Student: How does a nanobody grip a surface that mixes greasy side chains, charges and exposed backbone? The target is a Vibrio ribosomal subunit interface protein, possibly just one domain of it.

Target: MNINFNTQSIVLSESMRSHCVTKADHLFALHPQATEIFVSIIHHRSYGQYDVELKVHAEHQWCFVKHSGDEFYHVAAEAFSAMTQKLRKQKTKAKKELRDHSLEVEHDE

Starting nanobody: QVQLQESGGGLVQAGGSLRLSCAVSGITSSDYIMYWYRQAPGKQRELVAIILTKGATWYADSAKGRFTISRDNTKNTVYLQMDNLKPEDTAVYYCNADHDGKNYWGQGTQVTVSS

In silico complex, binder last:
């Protein structure tokens, strides 16, 4: 399991990084099927806007969300909330497919 | 009372390896995020690696492929394995735990890499 940060036109403060790390930690706790998250942050200094894009690999698929706004902590919180919901919907779909296949795996470890 | 104690620093030749340890006391569970920072003389402190409560990791570009962060929850200890060390890795290394929004710091351990 990995977290990755990509920044453009911004150096993350310790507070900004900690905020995203804490949100990612919570996302991994709720969705253990997630294996990797990319957090991309762009600051458009001329417009005073932040873009936060999340890319998460889970259930052999990539999920994407992007949120923009003028306040970083709100934008990031909205992006992580949207990703959490997207992964929940994916998980429900995967559960239905597994149930329809009627697959049980016995594990000796 | 939460305490963090780094150990495992020292003098090593370039290309060598060291394993740093951060022993945590006063937190009875493993539900803390651990950060490793380093600070070279005259430079700003920089973040090197992160390990989350469920084991997800992050590495700075300067550490990727050479450093490995891990945790042993039975010993309540977090490790930083440092391989292929370079003179540029010379710094005081600090561990920092975030538990329930509160941050705790160790006193640091010196790593010196000779050429």
């Amino acid at each position: 399991m990995n977290i990755n940060f990509n920044t453009q036109s911004i150096v993350l403060s310790e507070s900004m990084r900690s905020h995203c790390v804490t949100k990612a930690d919570h996302l991994f706790a709720l969705h253990p099927q997630a294996t990797e998250i990319f957090v991309s942050i762009i600051h458009h200094r001329s417009y005073g806007q932040y873009d936060v894009e999340l890319k998460v690999h889970a259930e052999h698929q990539w999920c994407f969300v992007k949120h923009s706004g003028d306040e970083f902590y709100h934008v990031a919180a909205e992006a992580f909330s949207a990703m959490t919901q997207k992964l929940r919907k994916q998980k429900t779909k995967a559960k239905k497919e597994l149930r329809d296949h009627s697959l049980e795996v016995e594990h000796d470890e | 009372q939460v305490q963090l104690q780094e150990s495992g620093g020292g003098l090593v030749q370039a290309g060598g390896s060291l394993r740093l340890s951060c022993a945590v006391s006063g937190i009875t569970s493993s539900d803390y995020i651990m950060y490793w920072y380093r600070q070279a003389p005259g430079k700003q402190r920089e973040l090197v690696a992160i390990i989350l409560t469920k084991g997800a990791t992050w590495y700075a570009d300067s550490a990727k492929g050479r450093f490995t962060i891990s945790r042993d929850n039975t010993k309540n200890t977090v490790y930083l394995q440092m391989d292929n060390l370079k003179p540029e890795d010379t710094a005081v290394y600090y561990c920092n735990a975030d538990h329930d929004g509160k941050n705790y710091w160790g006193q640091g351990t010196q790593v010196t890499v000779s050429s």

Tutor: It has to cover the nonpolar patches while giving polar groups partners. All structures and binding effects here are computed, not measured, and numbering is sequential, without an antibody scheme.

On a target helix, Val21 meets binder Ile33, Ile50 and Leu52, while Asp25 hydrogen-bonds to binder Thr53. The target's N-terminal stretch pairs with binder Thr57, beside Trp58. From the binder's framework, Arg45 forms a salt bridge with target Glu14, and Leu47 rests against target Arg17. Each design is compared with the parent, the best so far.

Student: If the parent acquires I33L and A56G, which way would binding move?

Tutor: Downward, the predictions say. Binder Ile33, in CDR1, touches target Val21 and Asp25, while Ala56, in CDR2, touches target Met1 and Phe28. The variant has no reliable pose. Leucine branches differently and glycine removes a methyl group, so either may loosen the fit.

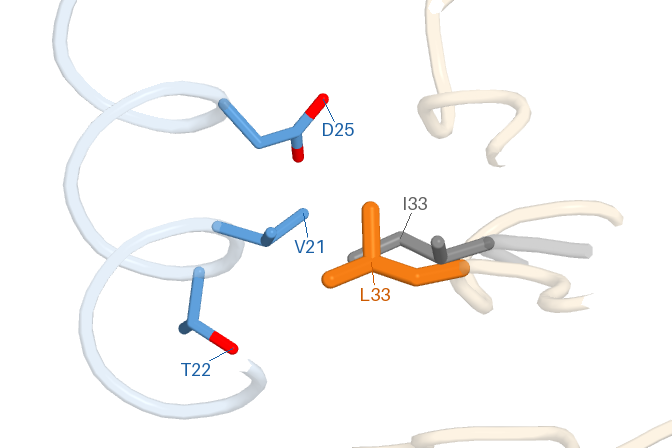
I33L near target Val21, Thr22 and Asp25, with the old side chain gray, the new one orange and target residues blue. These views use one predicted model apiece and draw its polar contacts as dashes; the discussion ignores those that don't recur across predictions.

Student: How do T53F and T57A affect recognition?

Tutor: Predicted recognition suffers, and placement becomes uncertain. Phenylalanine lacks the hydroxyl that binder Thr53 offers target Asp25. Alanine could keep Thr57's backbone pairing with target Met1 and Ile3, but not its side-chain bond to Asn2. Either swap could be responsible.

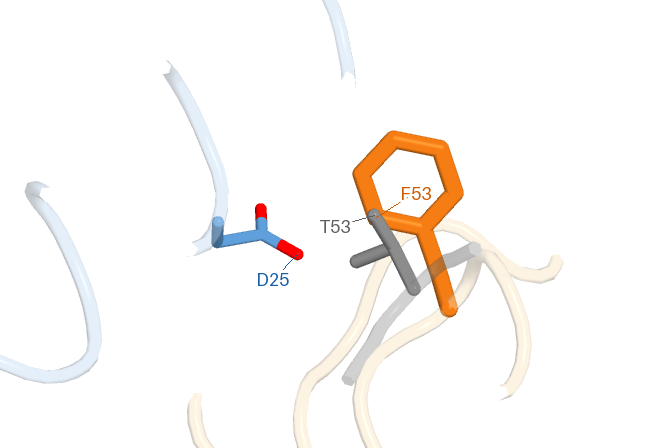
T53F overlaid on the parent's pose, beside target Asp25.

Student: Do W58F and H99T make the association less stable?

Tutor: Yes, it is modelled as less stable, with no dependable pose. Binder Trp58 lies against target Ile3 and Phe5, and a smaller ring may cover them less well. His99, in CDR3, has no lasting contact, though its swap could still matter.

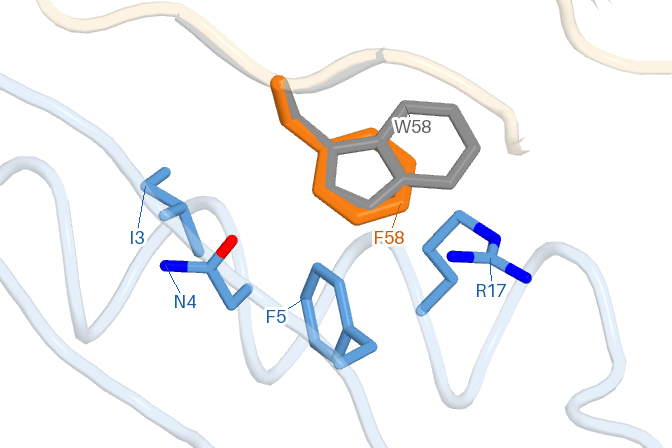
W58F overlaid on the parent's pose, near target Ile3, Phe5 and Arg17.

Student: Suppose the parent gains A56L and D98V. Where does binding go?

Tutor: Down, most likely, and the model cannot settle on a pose. Leucine may crowd the space that binder Ala56 occupies beside target Met1 and Phe28. Binder Asp98 only grazes target Ser18 and Thr22, so its part is unclear.

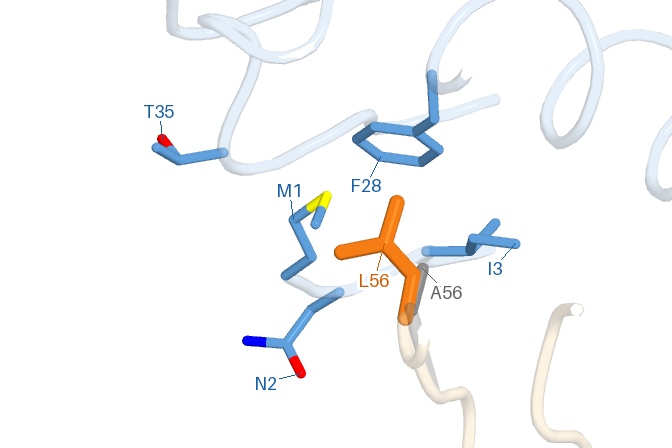
A56L overlaid on the parent's pose, near target Met1, Ile3 and Phe28.

Student: Help me understand what I33E and T53S do to recognition.

Tutor: It is expected to weaken, and no trustworthy pose emerges. Glutamate would replace Ile33's nonpolar contact with a negative charge beside target Val21 and the like-charged Asp25. Serine keeps Thr53's hydroxyl but drops a methyl group that may help it fit against Asp25.

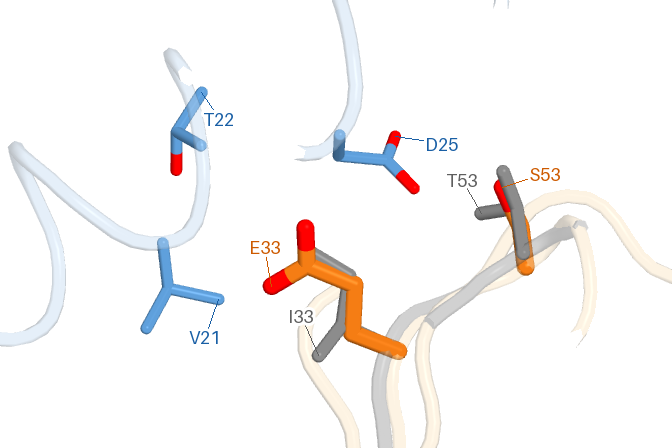
I33E and T53S overlaid on the parent's pose, near target Val21, Thr22 and Asp25.

Student: Is the complex less stable with I33T and Y35W?

Tutor: Yes, predicted stability falls, leaving the pose unresolved. Threonine offers target Val21 less nonpolar surface than binder Ile33 does. Binder Tyr35 only brushes target Ser18 and Val21, but there may be no room for tryptophan.

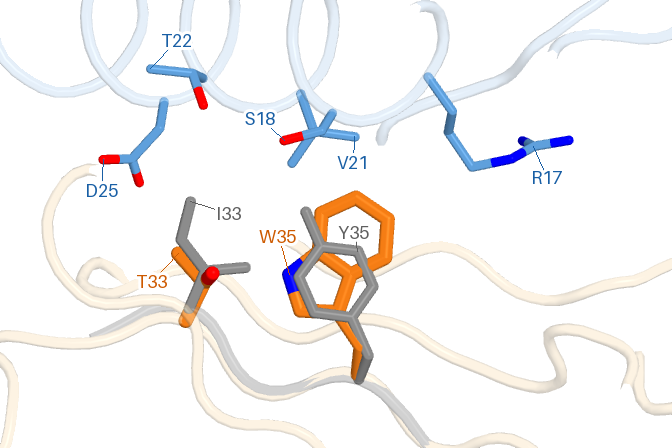
Y35W and I33T overlaid on the parent's pose, near target Ser18, Val21 and Asp25.

Student: Which direction would binding take with D31N and T57K?

Tutor: Sharply upward in the predictions, so this becomes the parent. Binder position 31, in CDR1, has no lasting contact before or after. Lys57 keeps the backbone pairing with target Met1 and Ile3 but loses the bond to Asn2. Those contacts don't explain the gain. Both swaps make the binder more positive, which might suit a site carrying Glu14 and Asp25, but neither can be credited alone.

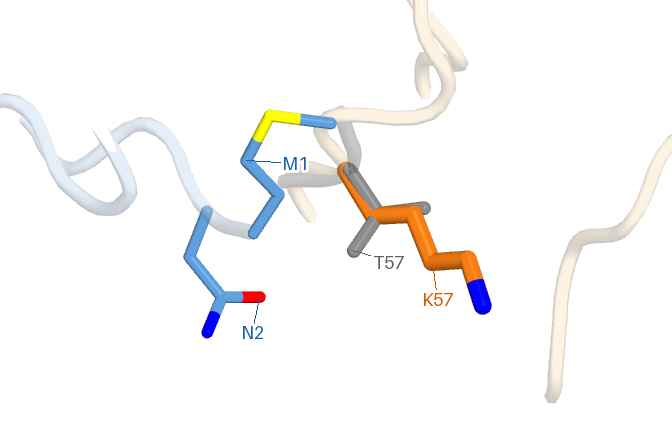
T57K beside target Met1 and Asn2.

Student: What happens to recognition with L52I and K54L?

Tutor: It suffers greatly in the model, with no credible pose. In this parent, binder Leu52 nestles against target Val21, Ala24, Asp25 and Phe28, while Lys54 lies along Phe28 and Ala29. Isoleucine branches closer to the backbone and may fit poorly, and Leu54 gives up lysine's reach and charge.

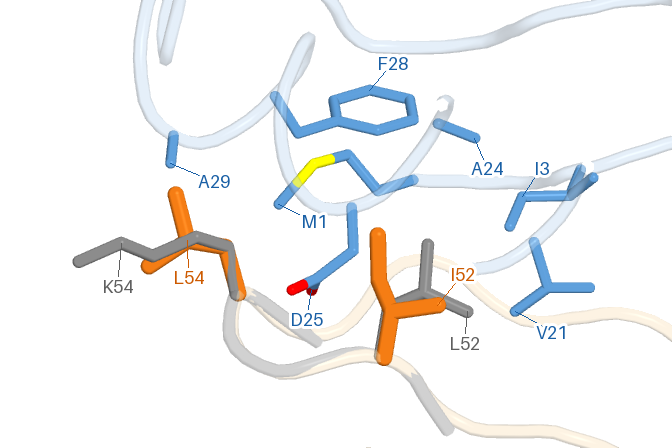
L52I and K54L near target Val21, Ala24, Asp25, Phe28 and Ala29.

Student: Do G55L and K57I destabilise the association?

Tutor: Yes, by a large computed margin, and the pose is in doubt. Binder Gly55 only skims target Met1, but glycine allows loop shapes that leucine resists. Isoleucine could in principle keep Lys57's backbone pairing with target Met1 and Ile3, though it removes a positive charge.

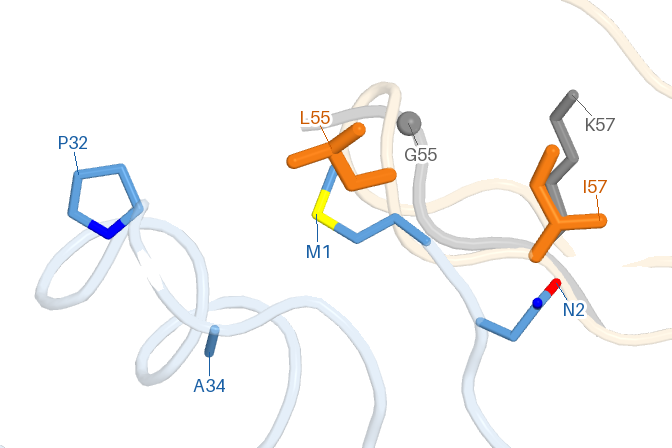
K57I and G55L overlaid on the parent's pose, near target Met1, Asn2 and Pro32.

Student: Imagine L52N and T53G in the parent. How would binding shift?

Tutor: Far downward, by prediction. The binder takes a different pose, with neither new residue holding a steady contact. Leu52's cover over target Val21 and Phe28 is gone, as is Thr53's hydrogen bonding to Asp25. Together they plausibly anchor CDR2 on the helix.

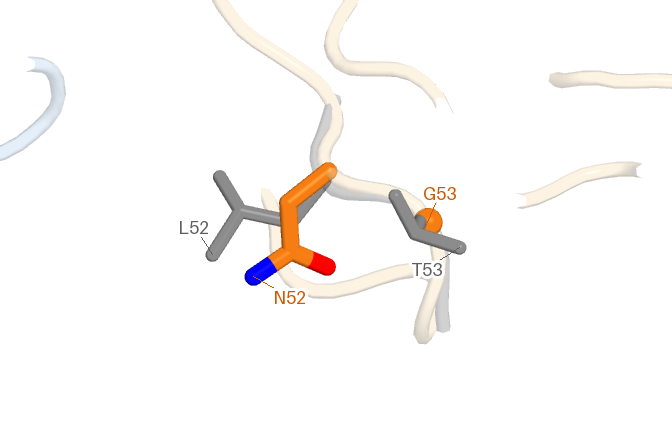
L52N and T53G with the old binder overlaid on the new pose, where no target residue is close enough to be drawn.

Student: I wonder how well the binder recognises the target with Y35K and G55L.

Tutor: Much less well, the model suggests, and it finds no firm placement. Binder Tyr35 and Gly55 touch the target only lightly, yet lysine would bring a charge near target Val21, and leucine may distort CDR2. Both designs with G55L fare badly, though neither isolates it.

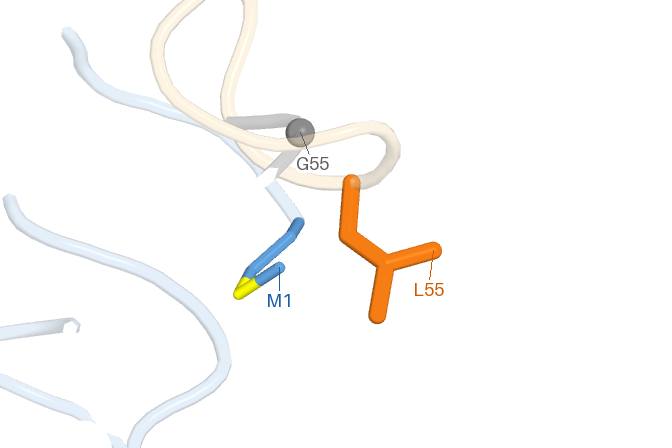
G55L overlaid on the parent's pose, beside target Met1.

Student: Does stability drop with K57T and D98L?

Tutor: Yes, predicted stability drops steeply, with no convincing pose. Threonine pairs with target Met1 and Ile3 in the starting design, so it can make those backbone bonds. Losing lysine may matter, but so may putting leucine where Asp98 skirts target Ser18 and Thr22.

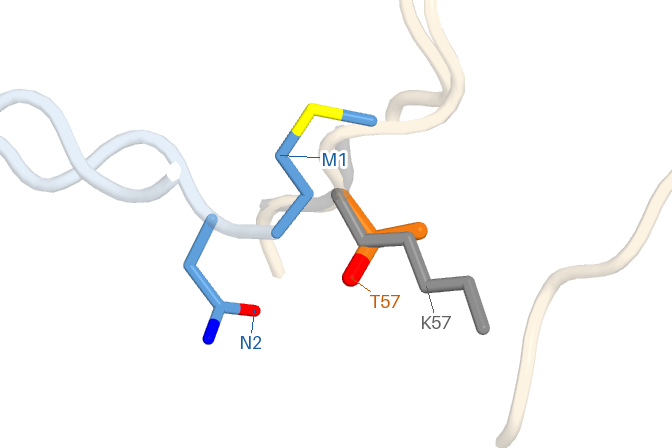
K57T overlaid on the parent's pose, beside target Met1 and Asn2.

Student: And if the parent acquires I33M and A56V?

Tutor: Expected binding falls a long way, and the pose is undetermined. Methionine is longer and floppier than the Ile33 touching target Val21 and Asp25. Valine is bulkier than the Ala56 beside target Met1 and Phe28. Shape seems to matter, since staying nonpolar is not enough.

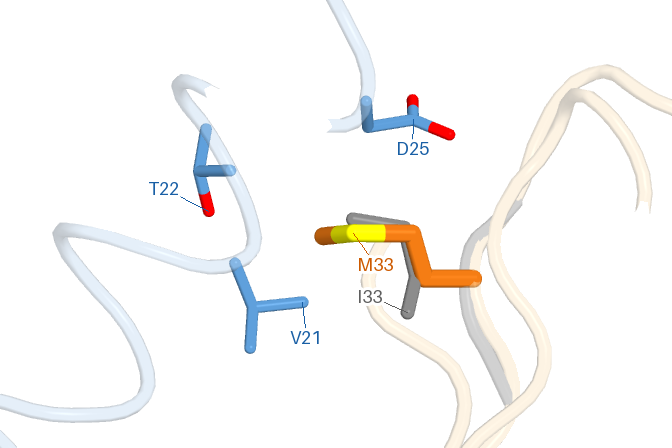
I33M overlaid on the parent's pose, near target Val21, Thr22 and Asp25.

Student: What effect do I50L and L52T have on recognition?

Tutor: Modelled recognition suffers badly, without a secure pose. Binder Ile50 and Leu52 both meet target Val21. Leucine reshapes the first contact, while the shorter, more polar threonine probably cannot span the patch from Val21 to Phe28.

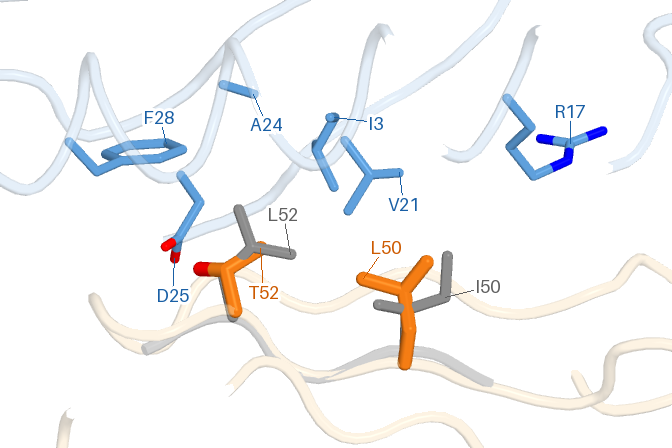
L52T and I50L overlaid on the parent's pose, near target Val21, Ala24, Asp25 and Phe28.

Student: Is the association less stable with I33T and I50N?

Tutor: Yes, it is computed to be less stable, and the binder sits differently. Both isoleucines touch target Val21 in the parent. Now Thr33 has no steady partner and Asn50 merely grazes target Thr22, suggesting that Val21 needs nonpolar neighbours.

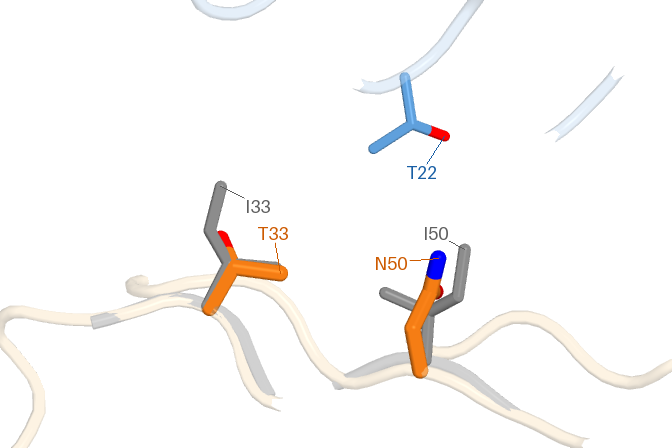
I33T and I50N with the old binder overlaid on the new pose, near target Thr22.

Student: With K57R and D98P, which way would binding move?

Tutor: Upward, as predicted, and both swaps are kept. Binder Arg57 retains the positive charge and the backbone pairing with target Met1 and Ile3. Pro98 loses Asp98's faint contact with target Ser18 and Thr22, so the contacts offer no explanation. Proline might stiffen CDR3. Removing the acid is probably not the whole story, since designs with valine or leucine there fare worse.

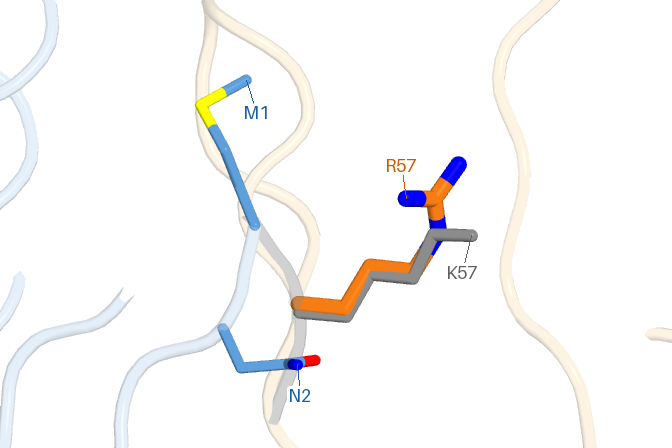
K57R beside target Met1 and Asn2.

Student: Which design is best overall?

Tutor: That last one, carrying D31N, T57R and D98P relative to the start. It is predicted to bind far better than the starting nanobody, with a confidently modelled interface.

Final nanobody: QVQLQESGGGLVQAGGSLRLSCAVSGITSSNYIMYWYRQAPGKQRELVAIILTKGARWYADSAKGRFTISRDNTKNTVYLQMDNLKPEDTAVYYCNAPHDGKNYWGQGTQVTVSS

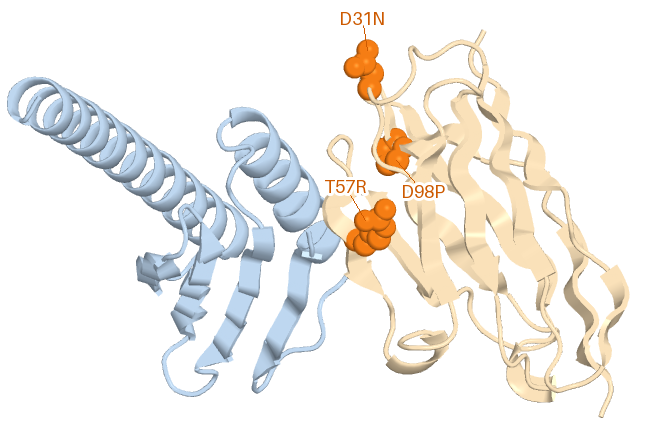
The whole final complex, with the target pale blue, the binder pale orange and side chains that differ from the start as orange spheres.

Student: So what does this target want from a binder?

Tutor: The predictions favor closely fitted nonpolar side chains around target Val21 and Phe28: binder Ile33, Ile50 and Leu52, with a small Ala56. They favor Thr53 hydrogen-bonding to target Asp25, Lys54 along Phe28 and Ala29, and the broad ring of Trp58 over Ile3 and Phe5. Binder position 57 pairs through its backbone with target Met1 and Ile3, and the best designs put a long, positive side chain there. Framework Arg45 and Leu47 remain against target Glu14 and Arg17, though no swap tests them.

The predictions argue against polar replacements around target Val21, extra bulk at binder positions 55 and 56, and assuming that similar nonpolar residues are interchangeable. Because the swaps come in pairs, each single-position preference remains an inference.